# Redesigning a nanobody against a bacterial glutathione peroxidase

The target is a glutathione peroxidase from Oxalobacteraceae, possibly only one domain of the protein. Enzymes of this family reduce peroxides.

Target sequence: MNDTQNRPPFPDRLSVDPRSPYYNAAIFEHDVGIKLNDKERFEVEEYCISEGWIKVPAGKALDRKGNPLMTKVKGTVEPFYR

The binder is a nanobody of 122 residues, numbered here sequentially along the chain.

Starting binder sequence: EVQLQASGGGFVQPGGSLRLSCAASGATGPVLAMGWFRQAPGKEREFVSAIRAGIANKHYYADSVKGRFTISRDNSKNTVYLQMNSLRAEDTATYYCAWSTHRSAFYDFAYWGQGTQVTVSS

Co-folded model of the target and the binder:
Amino acid sequence: MNDTQNRPPFPDRLSVDPRSPYYNAAIFEHDVGIKLNDKERFEVEEYCISEGWIKVPAGKALDRKGNPLMTKVKGTVEPFYR
Amino acid sequence: EVQLQASGGGFVQPGGSLRLSCAASGATGPVLAMGWFRQAPGKEREFVSAIRAGIANKHYYADSVKGRFTISRDNSKNTVYLQMNSLRAEDTATYYCAWSTHRSAFYDFAYWGQGTQVTVSS
């Protein structure tokens, strides 16, 4: 057992998809929150701080393979540990 | 073919704790929500708890379990847990886990596991 909270610094870009190059399992061992323009957002599948967006499902819409269609919502992104 | 494996049920005394686990295998896309439902004899199946997956997960609880049950997820394994504390006789039921890939966590779970029995009695 780690005797301290091993909370890695948040990367510029992070994805929930384990096959993404932006996946980071160590961060997901913790309870993570995301703010966009100082408002907390949920169901965030990816973010990028430098480009200023979060990627979220576009409602209930699906692509041709049955995956949720995703949309980018622009703004100031702030990840945080709870 | 998606398979859900629920485990962790058992017999406990009132005030006791149990931890249920539900693992999904054979999934072909991202898991958007996993949830727990329960059914006591002679009653309709009822919602217990759900987690909607993402970088920032969102947790849902039925009013009857808030403050006593905690849902959590192992993001690396498509596994969801239900920590049940301060158990009461009214929590006795078969607990079912369910999985959704494309819909609301509450009403459109497409995949269901076999139940695990939780019995709370003195």

No experiment informs what follows: the structures and the effects on binding are all computed predictions.

The site on the target combines strands and loops. Its nonpolar part includes Leu14, Val16, Phe28, Val32, Ile34 and Val44, with charged Glu43, Glu45 and Glu46 close by. A separate loop region offers Lys60, Leu62, Gly66, Asn67 and Pro68.

In the starting model, binder Ile55, in CDR2, sits among the nonpolar residues, and its backbone hydrogen-bonds with the backbone of target Val44. Nearby, binder Arg52 forms a salt bridge with target Glu43, while Ala56 and Lys58 pack against target Phe42. Framework Asn75 reaches the backbone of target Phe28. From CDR1, Leu32 rests on target Pro68, and from CDR3, His102 contacts target Leu62 and Gly66. This design is the first running best.

## 1. Arg52→Lys + Ile55→Phe

Both substitutions fall in CDR2. The pair ranks lower than the running best, which stays in place. Arg52 pairs with target Glu43, and Ile55 fills the nonpolar patch around target Val44. The variant has no reliably modelled pose, so its new contacts are unknown. Lysine keeps the positive charge; the larger, aromatic phenylalanine may fit poorly where isoleucine sat, though the trial does not separate the two.

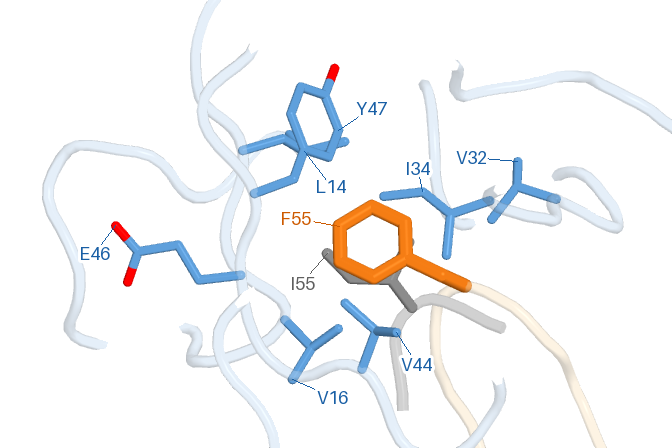
Ile55→Phe in close-up, with the old side chain gray, the new one orange and target residues including Val16, Ile34 and Val44 blue. In every panel, a dashed line is a polar contact in that particular model; the description keeps to bonds found in a majority of the models.

## 2. Arg52→Lys + Ile55→Val

The same two positions change, now with a smaller residue at 55. Predicted affinity falls relative to the running best, and the pair is not kept. Valine is nonpolar like isoleucine but one carbon shorter, so it probably fills less of the space between target Val16, Val32 and Ile34. Lys52 could also contribute, and without a dependable pose the contacts cannot settle the question.

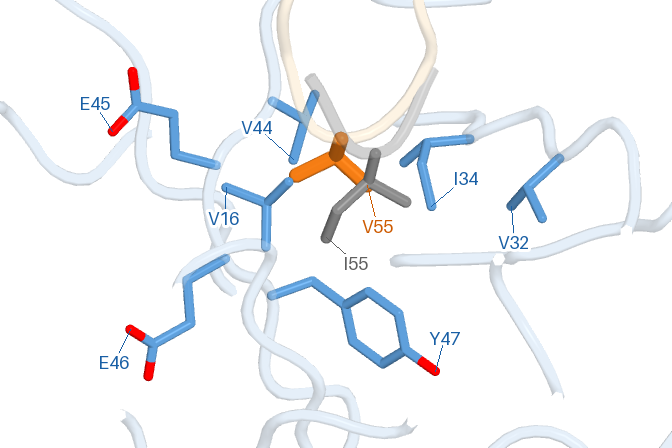
Ile55→Val, laid onto the earlier design's pose, near target Val32, Ile34, Val44 and Tyr47.

## 3. Ile55→Arg + His102→Asn + Ser104→Leu

One CDR2 substitution joins two in CDR3. The triple scores below the running best and is set aside. Arginine would bring a positive charge to a position surrounded largely by nonpolar target side chains, a likely cost despite the nearby glutamates. His102 had packed on target Leu62 and Gly66 and hydrogen-bonded to the Gly66 backbone; Ser104 had no steady contact. The model gives no trustworthy replacement contacts, and the three effects remain entangled.

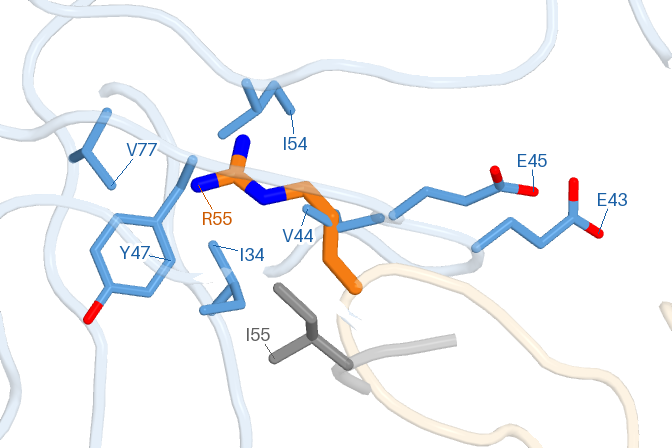
Ile55→Arg, laid onto the earlier design's pose, with target Ile34, Glu43, Val44 and Glu45 among the residues drawn.

## 4. His102→Arg + Tyr107→Glu

Both substitutions are in CDR3. Predicted affinity increases, and the double variant becomes the running best. Arg102 touches target Gly66 and Asn67 only lightly, giving up the histidine's packing and hydrogen bond. Tyr107 had no steady contact, whereas Glu107 forms a salt bridge with target Lys60. That pairing of opposite charges is a plausible source of the gain, but neither substitution is tested alone.

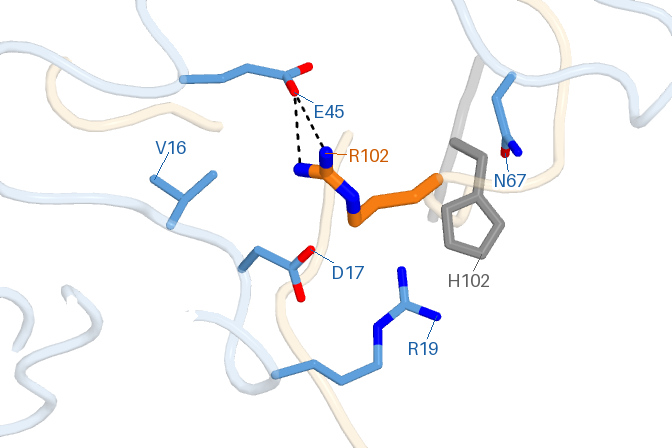
His102→Arg, with the old binder laid onto the new pose, near target Asp17, Arg19, Glu45 and Asn67.

## 5. Ile55→Leu + Arg103→Phe

CDR2 and CDR3 each change once. The variant ranks far lower than the running best, which is retained. Leucine is as nonpolar as isoleucine and the same size, so lost polarity or bulk cannot explain the drop at 55; its different branching might. Arg103 had only brushed target Gly66. With no confident placement of either new side chain, the blame cannot be divided.

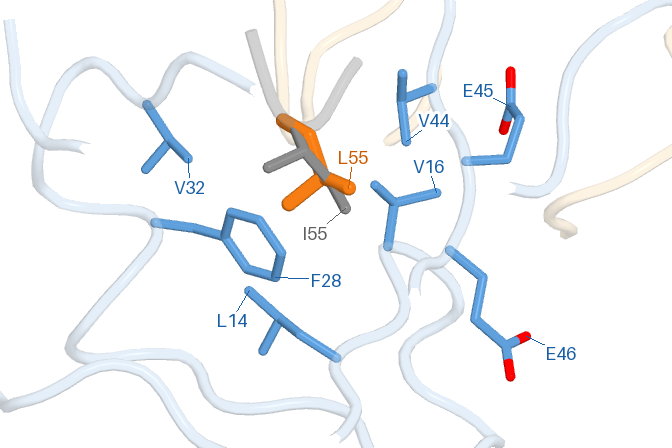
Ile55→Leu beside target Leu14, Phe28, Val32 and Val44.

## 6. Arg103→Thr + Glu107→Gln

Two CDR3 residues lose their charge. Predicted affinity decreases, and neither substitution is carried forward. Glutamine is close to glutamate in size but neutral, so it cannot maintain the salt bridge from position 107 to target Lys60. That is a reasonable explanation for the loss, although Arg103→Thr occurs alongside it and the variant's own pose is uncertain.

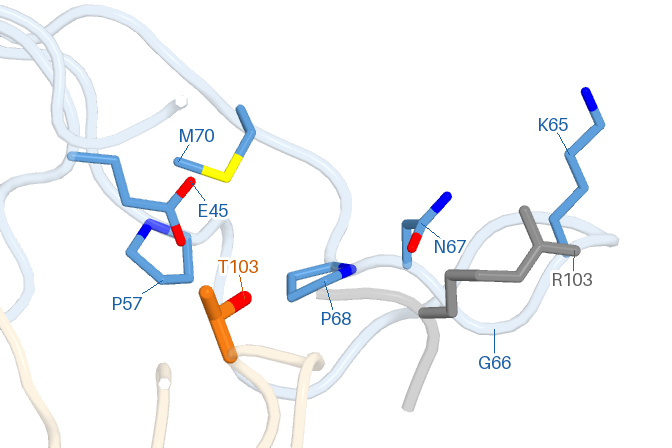
Arg103→Thr, laid onto the earlier design's pose, near target Glu45, Gly66, Asn67 and Pro68.

## 7. Asn57→Tyr + Lys58→Glu + Ser104→Asp

Two CDR2 residues and one CDR3 residue change. The triple scores far below the running best and is dropped. Lys58 had packed on target Phe42, while Asn57 and Ser104 made only light contacts. Lys58→Glu reverses a charge and shortens the side chain, which may weaken that packing. The new arrangement is not modelled reliably, so this remains one possibility among three substitutions.

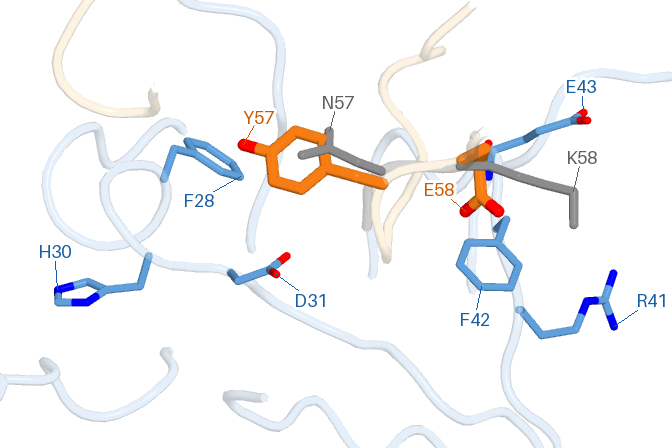
Asn57→Tyr and Lys58→Glu, laid onto the earlier design's pose, near target Asp31, Arg41, Phe42 and Glu43.

## 8. Ile55→Gln + Arg103→Lys

A polar residue enters CDR2, while CDR3 exchanges one positive charge for another. Predicted affinity falls steeply, and the running best stands. Glutamine would place a polar amide where Ile55 had packed among target residues such as Val16, Phe28 and Ile34, probably an unfavorable exchange. Arg103→Lys preserves charge at a position with little contact, but its share is not isolated.

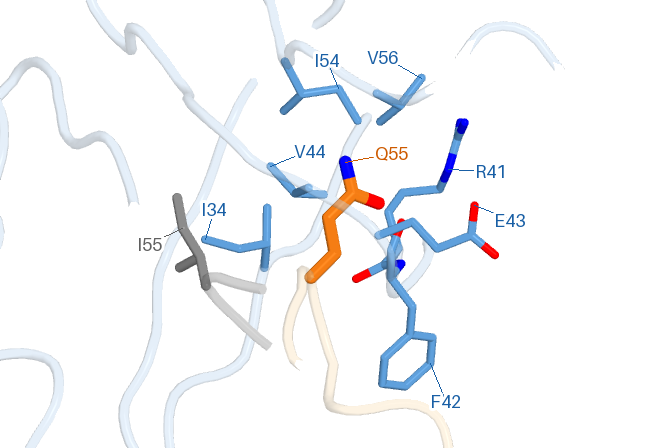
Ile55→Gln, laid onto the earlier design's pose, with target Ile34, Phe42, Glu43 and Val44 among the residues drawn.

## 9. Ile55→Pro + Asn57→Ser

Both substitutions lie in CDR2. Relative to the running best, the pair ranks far lower and is rejected. Ile55 offers more than a side chain: its backbone hydrogen-bonds with that of target Val44. Proline has no backbone N–H and is conformationally restricted, so it may disturb this pairing. Asn57 had made only slight contact with target Phe42, and the contribution of Asn57→Ser is unresolved.

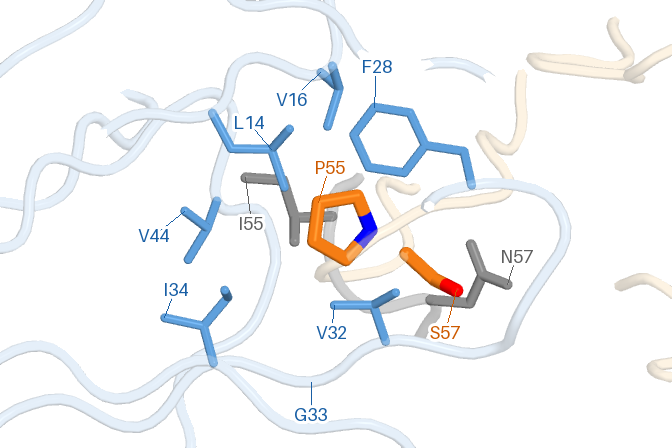
Ile55→Pro and Asn57→Ser near target Val32, Gly33, Ile34 and Val44.

## 10. Ile55→Met + Arg103→Ala + Phe106→Ile

One CDR2 and two CDR3 substitutions are combined. The result scores far below the running best, so none is adopted. Methionine remains nonpolar but is unbranched and more flexible, and may not reproduce isoleucine's fit. Phe106 had also packed on target Glu43, a contact that isoleucine would make without an aromatic ring. The unreliable pose leaves these effects unseparated.

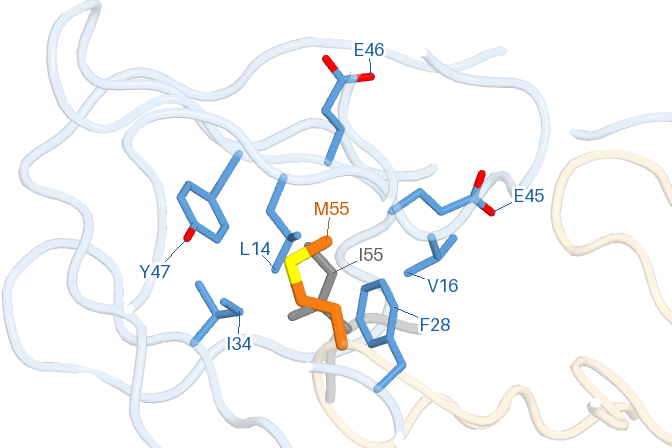
Ile55→Met beside target Leu14, Phe28, Ile34 and Tyr47.

## 11. Leu32→Arg + Arg103→Tyr

CDR1 gains a positive charge and CDR3 an aromatic residue. Predicted affinity rises by a large margin, making this the running best. Leu32 had no steady contact in the preceding model; Arg32 forms a salt bridge with target Glu45, hydrogen-bonds to Asn67 and packs on Pro68. Tyr103, replacing an arginine that barely met Gly66, packs on target Glu43, Glu45, Pro57 and Pro68 and hydrogen-bonds to Glu45.

The binder also shifts, losing Arg52's packing on Glu43 and Glu107's salt bridge with Lys60. The new polar and packing contacts plausibly outweigh those losses, but the credit belongs to the pair.

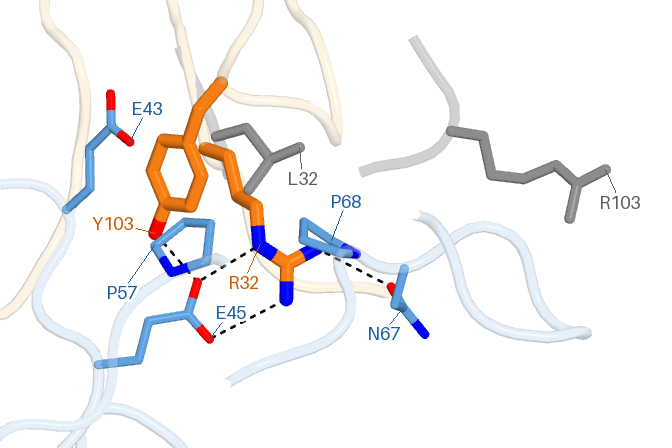
Leu32→Arg and Arg103→Tyr, with the old binder laid onto the new pose, near target Glu43, Glu45, Asn67 and Pro68.

## 12. Asn57→Tyr + Arg102→Ile

One residue changes in CDR2 and one in CDR3. The pair ranks lower than the running best and is not retained. Here the new contacts are visible: Tyr57 touches target Val32, Phe42 and Arg82 as lightly as Asn57 did, while Ile102 keeps the packing on Leu62 and adds Pro68. These contacts do not explain the decline.

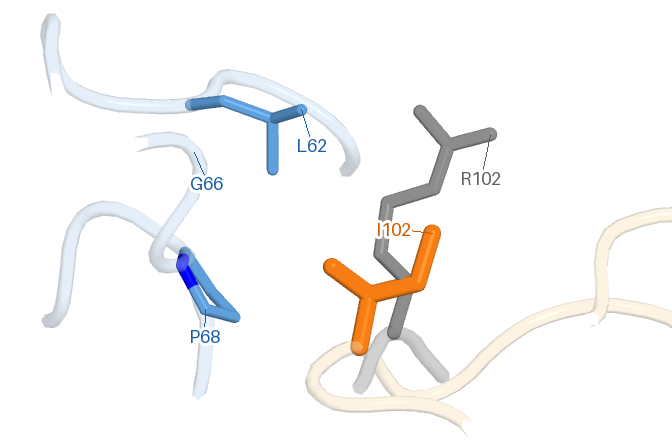
Arg102→Ile beside target Leu62, Gly66 and Pro68.

## 13. Asn57→Ser + Ser100→Ala + Thr101→Val

CDR2 takes one small substitution and CDR3 two. Predicted affinity increases, and all three enter the running best. Their direct contacts stay modest: Ser57 lightly meets target Asp31, Val32 and Phe42, Ala100 has no steady contact, and Val101 brushes Leu62, Gly66 and Pro68.

Elsewhere, Thr28 gains a hydrogen bond to target Asn67, Pro30 packs on Asp17, and the Asn75 side chain exchanges the Phe28 backbone for that of Val16. Ile55 loses packing on Val32 and Tyr47. A small adjustment of the interface may underlie the gain, but no single substitution can claim it.

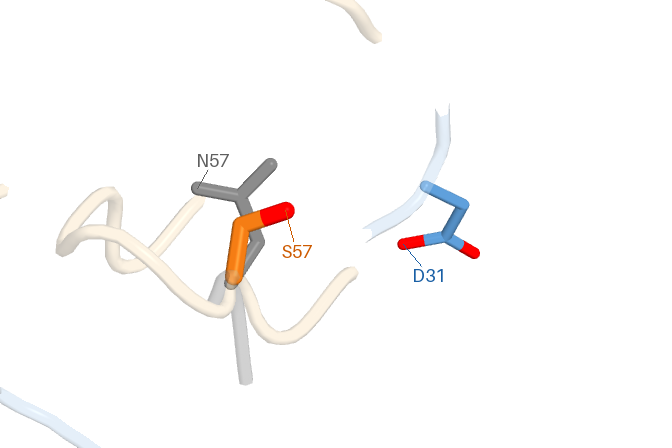
Asn57→Ser beside target Asp31.

## 14. Arg102→His + Ser104→Asp

Both substitutions are in CDR3. The variant ranks about level with the running best, which is kept. His102 preserves the hydrogen bond to the target Lys60 backbone and packs on Lys60, but trades Leu62 for Pro68. Asp104 adds a salt bridge with Lys60 where serine had no steady contact. The new charge pairing may be offset by other changes, since it brings no clear predicted advantage.

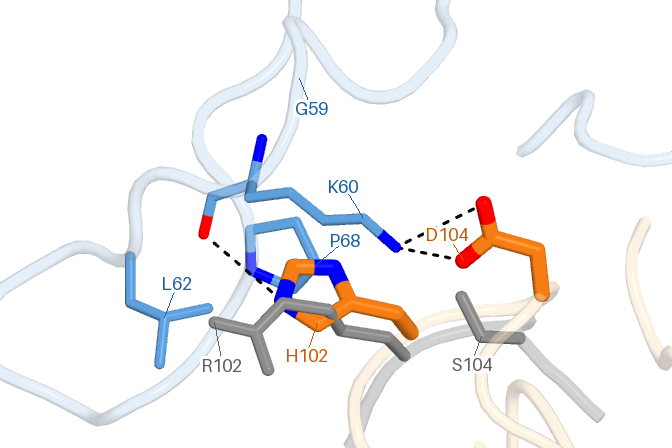
Arg102→His and Ser104→Asp near target Gly59, Lys60, Leu62 and Pro68.

## 15. Gly54→Phe + Ile55→Val

Two neighboring CDR2 residues change. Predicted affinity drops sharply, and the running best remains unchanged. Gly54 has no side chain and lies lightly against target Val16 and Val44; phenylalanine adds considerable bulk there and may crowd the interface. Ile55→Val also removes a carbon from the adjacent nonpolar contact. The model cannot place the variant confidently enough to weigh one against the other.

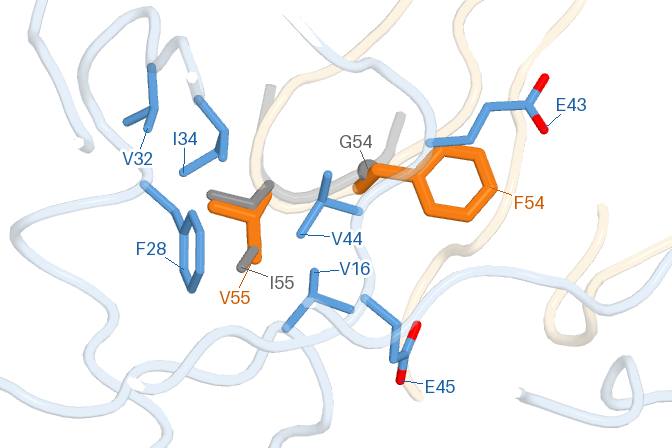
Gly54→Phe and Ile55→Val near target Val16, Phe28, Ile34 and Val44.

## 16. Arg32→Trp + Ser57→Glu

CDR1 loses a positive charge while CDR2 gains a negative one. The pair scores far below the running best and goes no further. Tryptophan is large and aromatic but cannot replace Arg32's salt bridge with target Glu45, a likely penalty. Ser57 had made only light contacts, and Glu57's effect is not isolated. No dependable new pose is available.

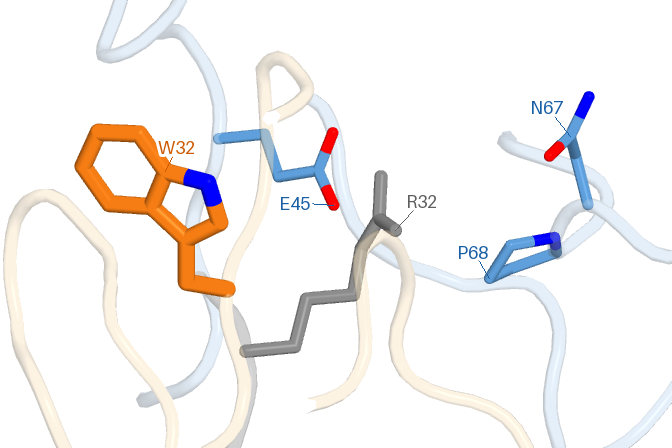
Arg32→Trp beside target Glu45, Asn67 and Pro68.

## 17. Pro30→Val + Arg32→Ile + Ser57→Phe

Two CDR1 substitutions accompany one in CDR2. The triple ranks far lower than the running best and is discarded. Isoleucine, being uncharged, cannot keep Arg32's salt bridge with target Glu45, which probably hurts. Pro30 had also packed on target Val16 and Asp17, while Ser57 contributed only light contact. The uncertain pose leaves the individual costs unknown.

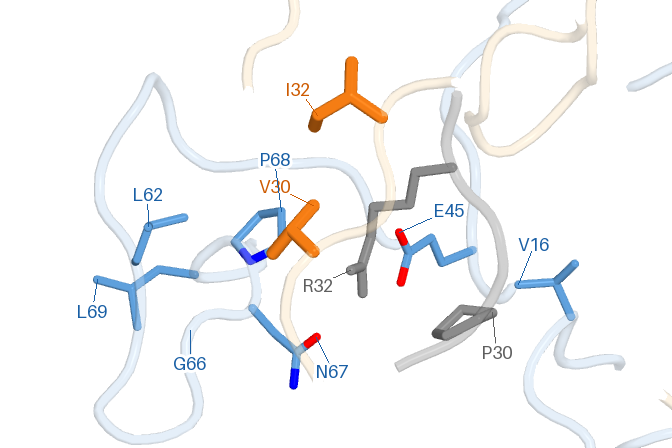
Pro30→Val and Arg32→Ile, laid onto the earlier design's pose, near target Val16, Glu45, Asn67 and Pro68.

## The best design and what this target wants

The overall best is the variant from Trial 13, which also carries the substitutions kept from Trials 4 and 11. It ranks far higher than the starting design, and its interface is modelled with confidence.

Final binder sequence: EVQLQASGGGFVQPGGSLRLSCAASGATGPVRAMGWFRQAPGKEREFVSAIRAGIASKHYYADSVKGRFTISRDNSKNTVYLQMNSLRAEDTATYYCAWAVRYSAFEDFAYWGQGTQVTVSS

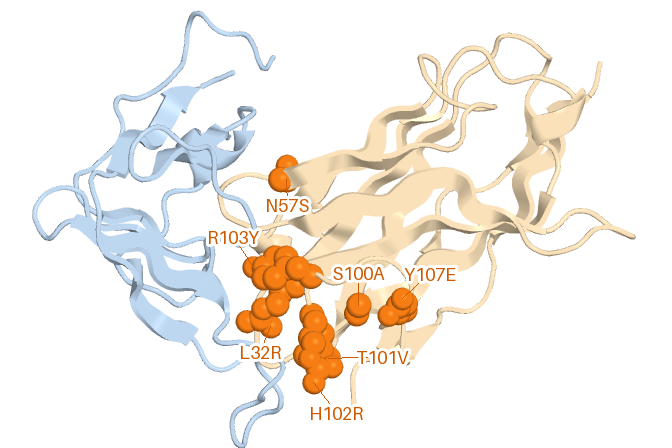
The whole final complex, with the target pale blue, the binder pale orange and the side chains that differ from the start shown as orange spheres.

The predictions favor isoleucine at binder position 55, set among target Leu14, Val16, Phe28, Ile34 and Val44. Phenylalanine, valine, arginine, leucine, glutamine, proline and methionine all appear in lower-ranked variants. Every one arrives with another substitution, so the pattern is suggestive rather than proven, but it points to a need for fit as well as nonpolar character.

Around that center, the target's glutamates favor positive or hydrogen-bonding partners. Arg32 pairs with Glu45, and the variants that replace it with tryptophan or isoleucine fall far behind. Arg52 pairs with Glu43; lysine there appears only in weaker pairs that also alter Ile55. Tyr103 combines packing with a hydrogen bond to Glu45. Its benefit is predicted together with Arg32, while phenylalanine, threonine, lysine and alanine at 103 were tried only before that shift in pose.

Position 102 seems more tolerant: arginine is retained, and histidine holds level when joined by Asp104. At 57, serine belongs to the best design but also to a poor variant with Pro55, so its value depends on context or companions. Tyrosine, glutamate and phenylalanine there occur only in lower-ranked combinations.

For a new binder, the predictions favor preserving Ile55 and its backbone pairing with target Val44, placing positive charge opposite Glu43 and Glu45, and using a tyrosine that can both pack and hydrogen-bond. They advise against polar or poorly fitting replacements at 55, loss of charge at 32, and added bulk at 54, though the last rests on a single combined trial.